The target is a cupin domain-containing protein from Nevskiaceae.

Target sequence: MDRQQFQTELSRDGFGDAIAGEYAPGRVNPDHTHPFEVRGLVVQGYMAITGDGEVQRCGPGDVFVMHCGQTHREEVGPDGCRYLYGSRTLED

Starting minibinder sequence: GLSIARKKRILRKALANFGKRFKDLSKKHQKALLKVVADIAKGKSLSDAQKKLTAAGFTLESDTLLDIFIQEVQMLVLQVQAKKKANQ

Backbone model:
């Protein structure tokens, strides 16, 4: 998926404007949750997201998803990871 | 600027993910957290937010978890700001 298509889908689905993020090589984010939905696109490098017994292995052009309240872990590749992402709070 | 009610709402959501409640924190921690939300809303760095919380003695189980918490606060702030911009 390219950046323009990703932003179009984020806007369509209420995730707002994509924001750039970057993780250093070899970073590990231990198990945690978010109080919102997350969608992301890796644009450079690599990141693996493990949650619910599954692994999302993301290189450039790969989309990742984290659900509200889903426990997950993130492991960044040896060249780091640059990504775009948006979030959406589930409405009460 | 964000109202104090909105800042507290953001903090309640972010703190709940770490098993904490805003009302149970010391006044020193409450003030530091409210300042951090305001700073993030003004576009200050997440590194500055980490330093401010650490200086106030607010900690989580690790520095990595504190960074994740601050990133979550940023995302909630940005969601609120995006809604305000869309309504203008």
């Amino acid at each position: 998926m390219d950046r323009q298509q990703f932003q179009t889908e984020l806007s369509r689905d209420g995730f707002g404007d994509a924001i750039a993020g970057e993780y250093a090589p070899g970073r590990v984010n231990p198990d945690h949750t978010h109080p919102f939905e997350v969608r992301g696109l890796v644009v450079q490098g690599y990141m693996a997201i493990t949650g619910d017994g599954e692994v999302q292995r993301c290189g450039p052009g790969d989309v990742f998803v984290m659900h509200c309240g889903q426990t997950h872990r993130e492991e960044v590749g040896p060249d780091g990871c640059r990504y775009l992402y948006g979030s959406r709070t589930l409405e009460d | 600027g964000l109202s104090i009610a909105r800042k507290k709402r953001i903090l309640r959501k972010a703190l709940a993910n770490f098993g904490k409640r805003f009302k149970d924190l010391s006044k020193k921690h409450q003030k530091a957290l409210l300042k951090v939300v305001a700073d993030i809303a003004k576009g200050k760095s997440l590194s500055d937010a980490q330093k401010k919380l650490t200086a106030a003695g607010f900690t989580l189980e690790s520095d990595t978890l504190l960074d994740i918490f601050i990133q979550e606060v940023q995302m909630l702030v940005l969601q609120v700001q995006a809604k305000k911009k869309a309504n203008q």

All structures and binding outcomes described here are computed predictions, not measurements.

The first trial is Q79E, in helix 4 of the binder. The glutamine hydrogen-bonds to target S87 and T89, including the backbone of T89, and rests against S87 and R88. Should the binder carry Q79E, its affinity is predicted to fall. Glutamate keeps the bonds to T89 but loses S87 and R88, perhaps because a carboxylate cannot donate a hydrogen bond as an amide can. The starting design remains the running best.

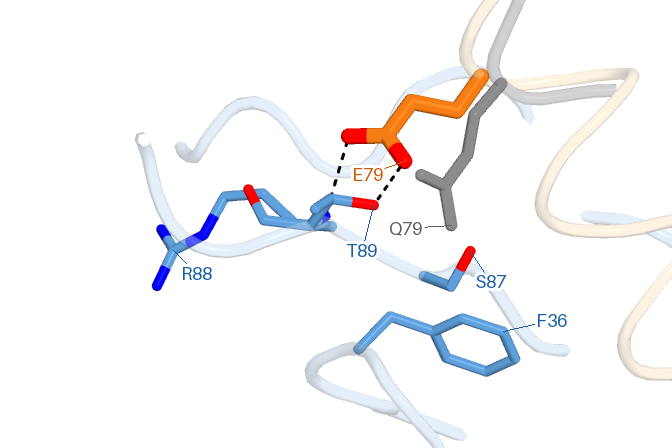
Q79E with target F36, S87, R88 and T89, showing the old side chain in gray, the new one in orange and target residues in blue. The close-ups each come from a single predicted structure, whose polar contacts are dashed; only those that persist from model to model count as bonds in the text.

The next trial, Q74R, replaces a helix 4 glutamine that only grazes target Y85. The complex bearing Q74R is predicted to be tighter than with the running best. Arginine lies against target I19 and hydrogen-bonds to Y85, probably thanks to its longer reach. This appears to outweigh losses elsewhere: binder Q71 gives up its bond to target Y83, and binder Q79 parts from target R88 and the T89 backbone. Q74R is carried forward.

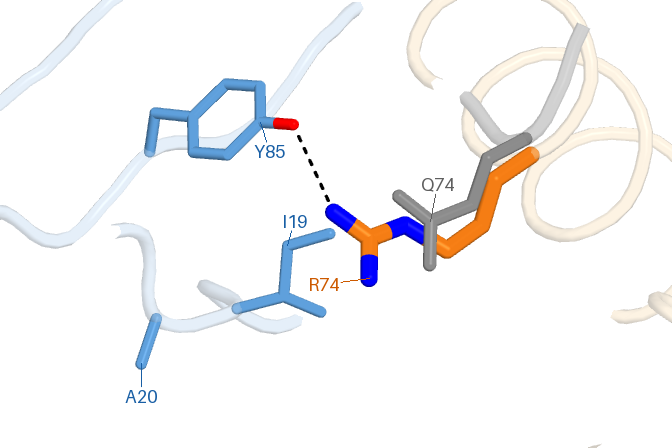
Q74R with target I19, A20 and Y85.

E72K reverses the charge of a helix 4 glutamate that hydrogen-bonds to target H34 and sits against H34 and F36. If E72K is made, the binder is expected to bind far worse. The variant cannot be placed reliably on the target. A likely reason is that H34 needs a hydrogen-bond acceptor here, which the lysine side chain cannot supply.

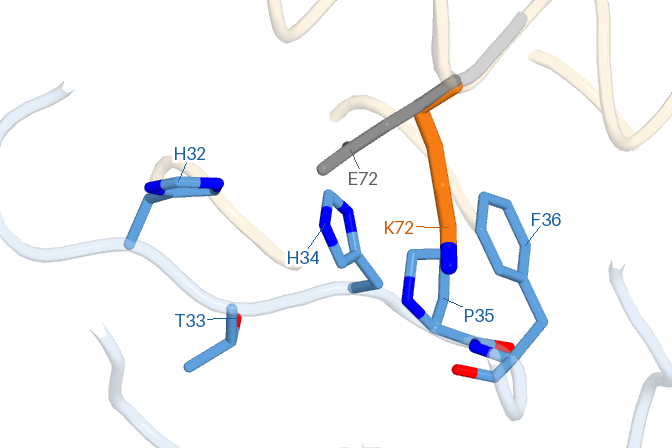
E72K, overlaid on the earlier design's pose, with target H32, T33, H34, P35 and F36.

R74K exchanges one positive side chain for another where the binder meets target I19 and bonds to Y85. As a result of R74K, predicted affinity is lost. Lysine only brushes I19 and makes no bond to Y85. Charge alone therefore seems insufficient, and the length and broad guanidinium group of arginine probably matter.

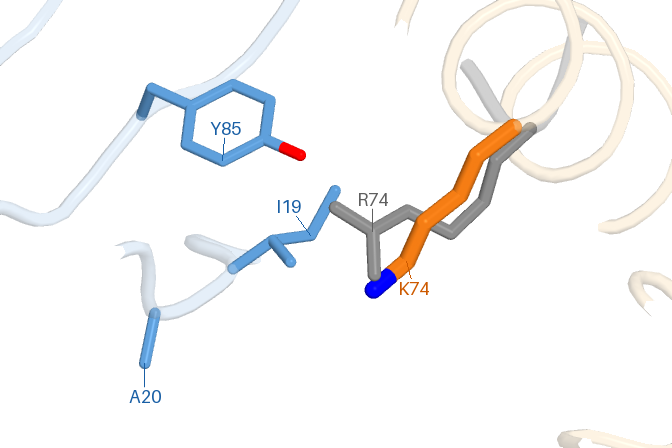
R74K with target I19, A20 and Y85.

E72R returns to the binder glutamate that bonds to target H34 and touches F36. The computed affinity of the E72R variant, set against the running best, comes out far behind. No dependable bound arrangement emerges. Like lysine, arginine puts a positive donor in place of a negative acceptor, which suggests the same mismatch with H34.

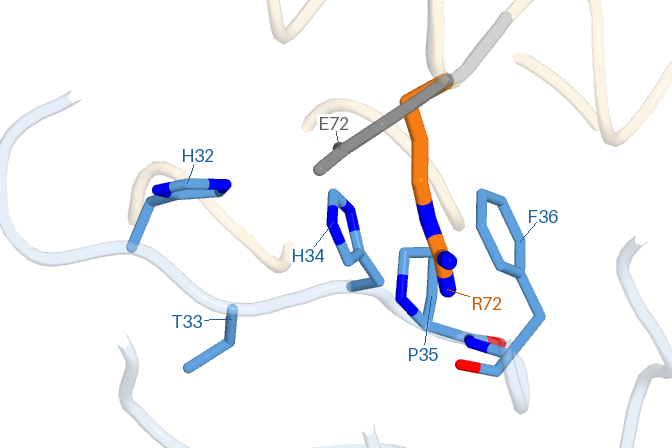
E72R, overlaid on the earlier design's pose, with target H32, T33, H34, P35 and F36.

L78K replaces a helix 4 leucine that rests on target I19. Should the binder carry L78K, its affinity is predicted to fall sharply. Its position on the target becomes uncertain. Leucine and isoleucine make a natural hydrophobic pair, and a charged amine probably pays too much to shed water there.

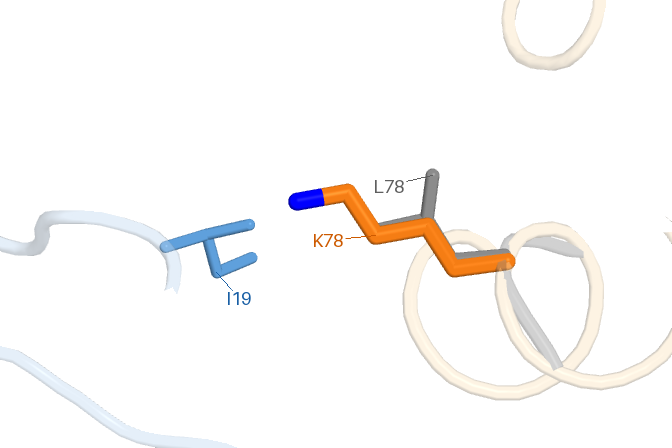
L78K, overlaid on the earlier design's pose, with target I19.

Q71N shortens by one methylene a helix 4 side chain that hydrogen-bonds to target Y23. The modelled complex bearing Q71N is likely much looser than with the running best. There is no trustworthy structure from which to read new contacts. Since the amide is retained, reach is a plausible explanation: asparagine may stop short of the tyrosine.

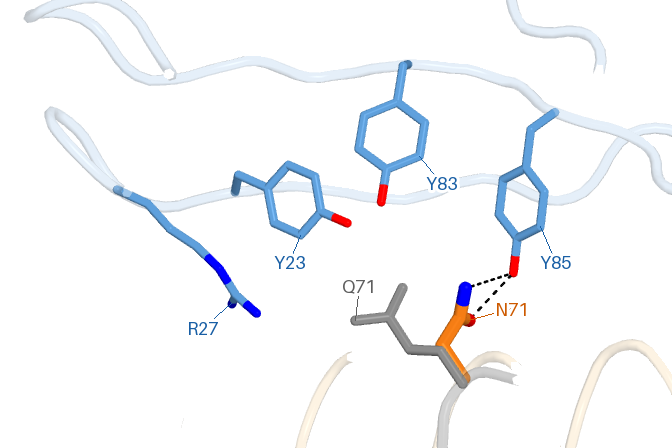
Q71N with target Y23, R27, Y83 and Y85.

N17Y lies in binder helix 1, where asparagine bonds to both the backbone and side chain of target T33 and fits against T33, H34 and P35. If N17Y is made, the binder is predicted to bind much more weakly. No binding geometry can be assigned with confidence. The aromatic ring may be too large to sit so close to this target loop, and is unlikely to reproduce the small amide's bonds.

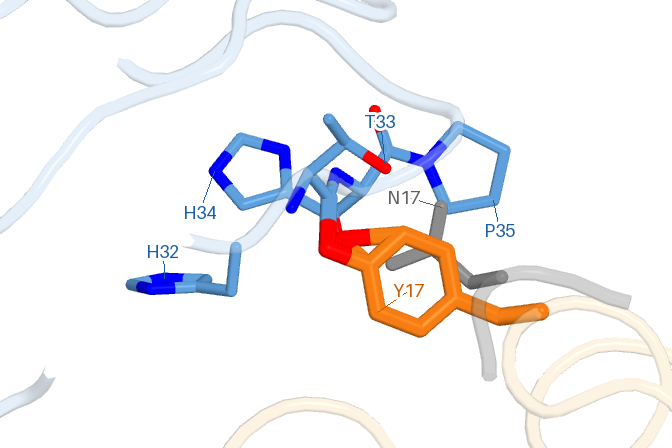
N17Y with target H32, T33, H34 and P35.

F18Y adds a hydroxyl to the neighboring helix 1 residue, which has no lasting contact with the target. As a result of F18Y, predicted affinity is gained. Tyrosine makes no steady contact either, although binder E72 now touches target P35. The contacts do not clearly explain the gain, which may reflect a shift in how the binder's helices sit together. F18Y joins Q74R in the running best.

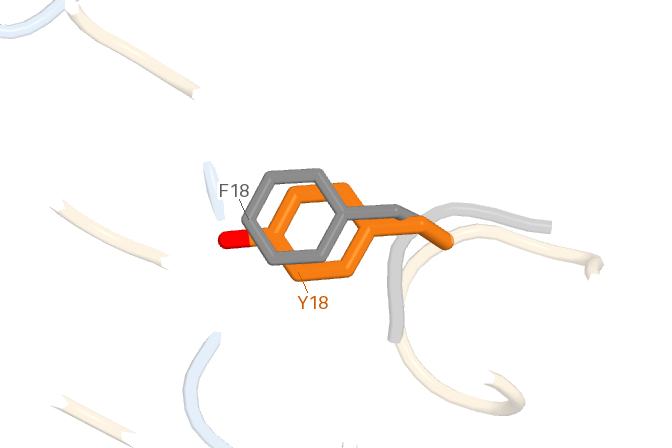
F18Y, with no target residue near enough to be drawn.

L76K replaces a helix 4 leucine that lies against target F36. The predicted affinity of the L76K variant comes out far behind that of the running best. The variant finds no convincing position on the target. The phenylalanine ring probably needs a nonpolar neighbor here, a role poorly filled by a flexible, charged side chain.

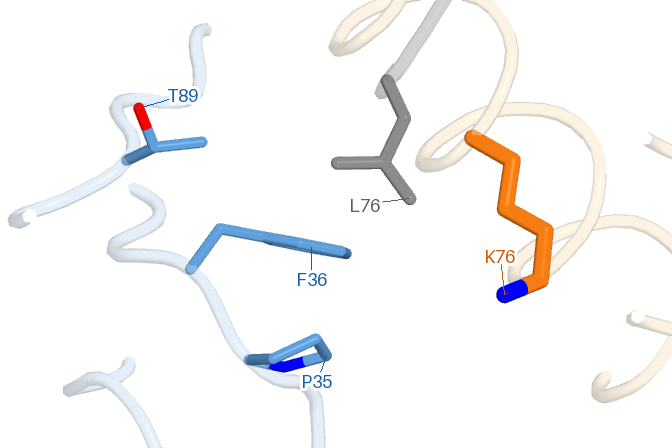
L76K with target P35, F36 and T89.

L76S puts a small, uncharged polar residue in place of the same leucine beside target F36. Should the binder carry L76S, its affinity is expected to drop steeply. Again the bound structure is uncertain. Charge cannot account for both results at this position, so the simpler inference is that leucine's hydrophobic bulk is needed.

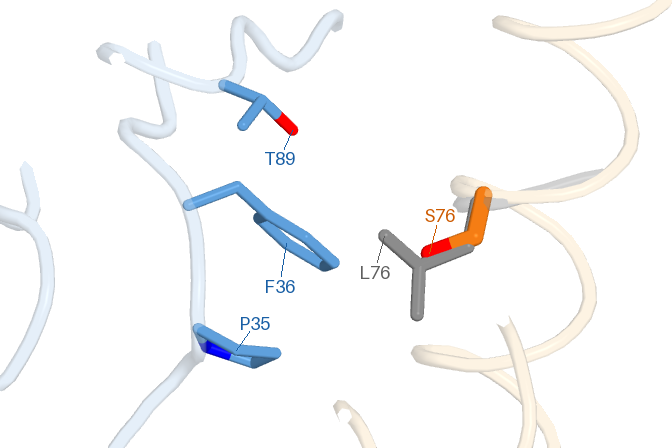
L76S, overlaid on the earlier design's pose, with target P35, F36 and T89.

E72D shortens the binder glutamate that bonds to target H34 and now contacts H34, P35 and F36. The complex bearing E72D is predicted to be tighter than with the running best. Aspartate keeps the bond and the contacts with H34 and F36, while giving up P35. Unlike lysine and arginine, it preserves the carboxylate. No added contact explains the gain, but a shorter side chain may lose less freedom on binding. E72D is carried forward.

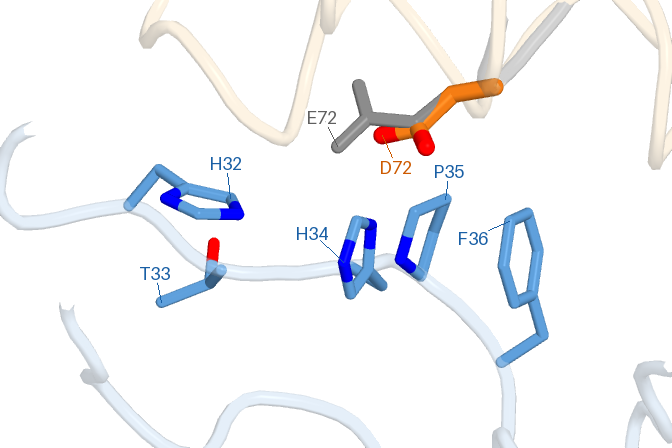
E72D with target H32, T33, H34, P35 and F36.

K13R changes a helix 1 lysine that, in the running best, only skims target P35 and T89. If K13R is made, the binder is predicted to bind about equally well. Arginine rests on P35, bonds to T89 and forms a salt bridge with target E91, while binder D72 also reaches P35. The cost of ordering and desolvating the arginine may cancel these additions. The binder keeps K13.

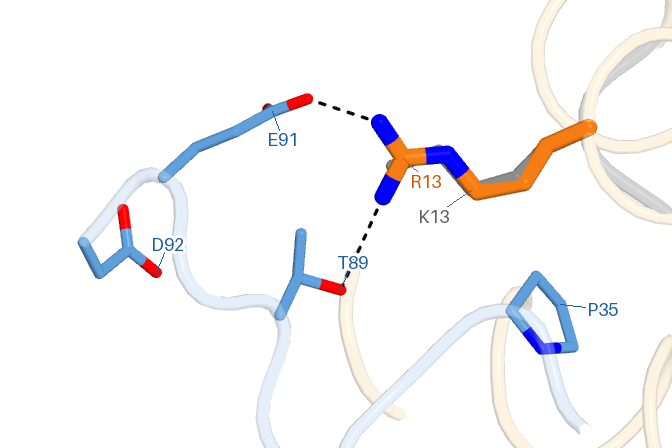
K13R with target P35, T89, E91 and D92.

M75W enlarges a helix 4 residue nestled among target I19, F36, Y85, G86 and S87. As a result of M75W, computed affinity is lost. Tryptophan retains all these neighbors and bonds to Y85; binder Q71 also gains a bond to Y85, and binder L76 touches target P35. The contacts alone do not explain the loss. Flexible methionine may conform to this largely strand-built surface with less strain than a rigid indole.

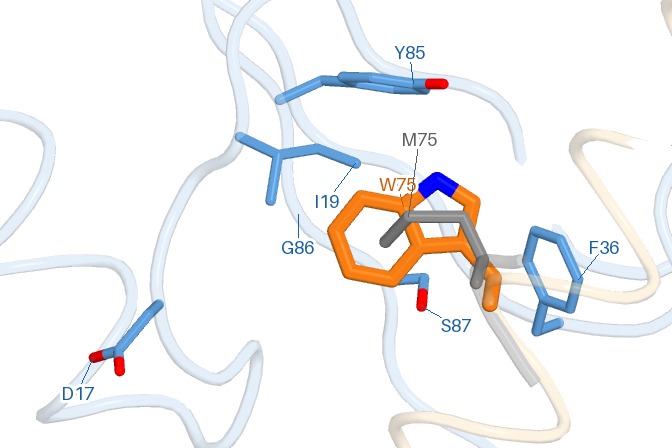
M75W with target D17, I19, F36, Y85, G86 and S87.

T64E replaces a helix 4 threonine that sits against target N29 and P30. The predicted affinity of the T64E variant, set against the running best, comes out roughly even. Glutamate instead contacts target R27, with a backbone hydrogen bond, and binder Q71 regains its bond to target Y83. One set of interactions seems to be traded for another of similar worth, and T64 stays.

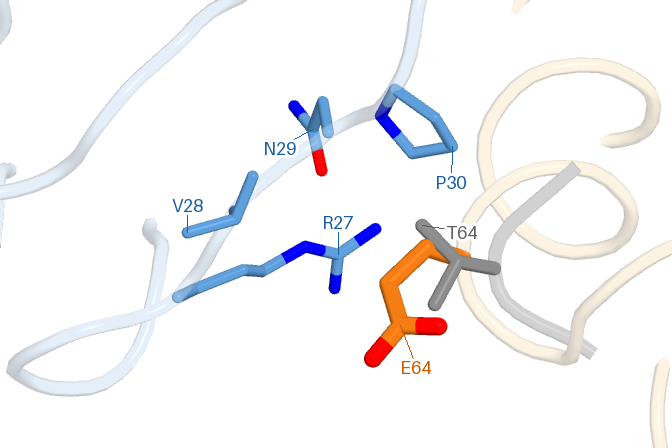
T64E with target R27, V28, N29 and P30.

R74P replaces the helix 4 arginine, which at this stage rests on target I19 without the earlier bond to Y85. Should the binder carry R74P, its affinity is predicted to fall greatly. Proline scarcely reaches I19, and binder D72 no longer packs against target H34, although binder Q71 and Q79 gain packing with target Y23 and F36, respectively. Lacking a backbone NH, proline probably distorts the helix that supplies most of the interface.

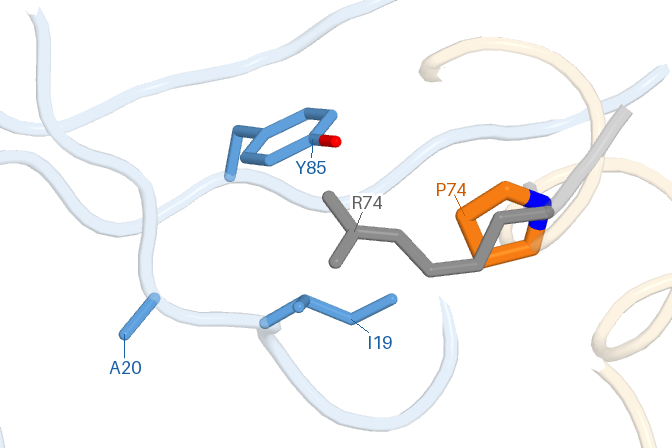
R74P with target I19, A20 and Y85.

I68L moves the branch point of a helix 4 side chain that contacts target N29 and H32. The modelled complex bearing I68L is likely about as tight as with the running best. Leucine keeps both partners, while packing lapses between binder T64 and target N29 and between binder D72 and target H34. Either isomer appears to fill the space adequately, and I68 is retained.

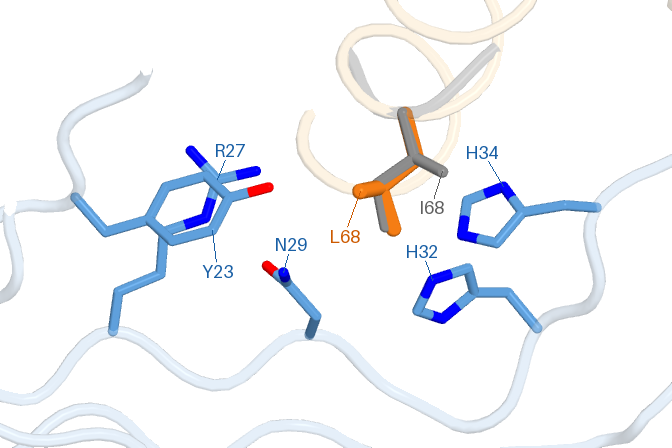
I68L with target Y23, R27, N29, H32 and H34.

T64P revisits the binder threonine beside target N29 and P30. If T64P is made, the binder is expected to bind about as well as before. Proline makes only glancing contact with target R27, V28, N29 and P30. Position 64 lies nearer the start of helix 4 than position 74, which may make proline easier to accommodate. Together with T64E, this suggests that threonine is not essential here. The running best is unchanged.

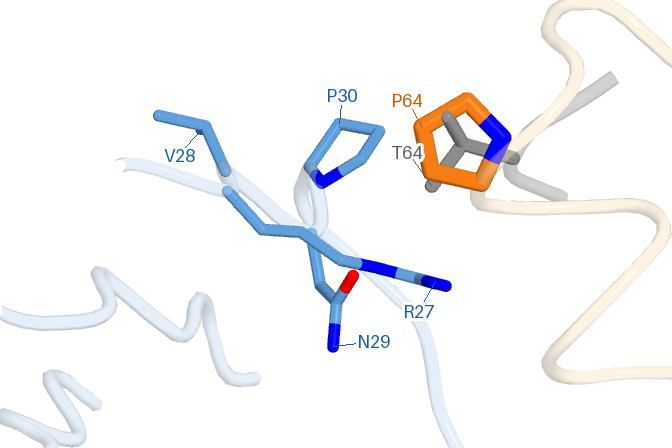
T64P with target R27, V28, N29 and P30.

The best design overall carries F18Y, E72D and Q74R. It is predicted to bind far better than the starting design, and its interface is modelled with confidence.

Final sequence: GLSIARKKRILRKALANYGKRFKDLSKKHQKALLKVVADIAKGKSLSDAQKKLTAAGFTLESDTLLDIFIQDVRMLVLQVQAKKKANQ

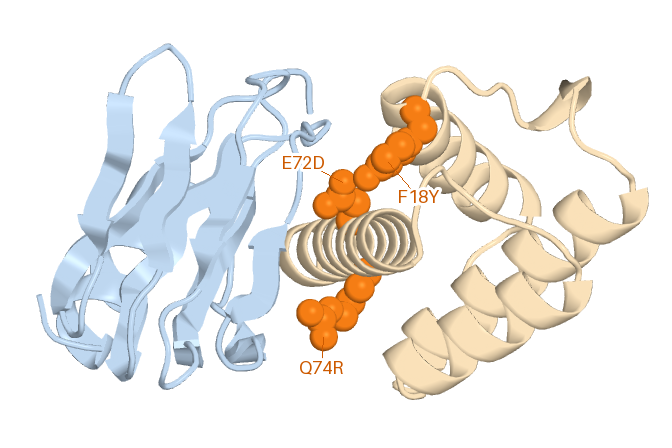
The whole final complex, with the target in pale blue, the binder in pale orange and the side chains that differ from the start as orange spheres.

The predictions favor a binder that lays an unbroken helix across the target's strands and the loop running from P30 to F36. Its center is hydrophobic: binder L76 meets target F36, binder L78 meets target I19, and a flexible methionine at 75 spans both, along with target Y85 to S87.

Around that center, the predictions favor polar side chains of particular lengths. These are a carboxylate at 72, preferably aspartate, for target H34; glutamine at 71 for target Y23; arginine at 74 over target I19; a neutral glutamine at 79 for target S87 and T89; and a compact asparagine at 17 for target T33. Tyrosine is preferred to phenylalanine at binder position 18, apparently indirectly. In the final model, binder L65 also touches target P30, and binder D67 and K83 form salt bridges with target R27 and D92, respectively, though no trial tests their value. Binder positions 13, 64 and 68 tolerate the replacements tried.

The predictions weigh most heavily against positive charge at binder position 72, lysine or serine at 76, lysine at 78, a shorter amide at 71, tyrosine at 17 and proline at 74. They also disfavor glutamate at 79, lysine at 74 and tryptophan at 75.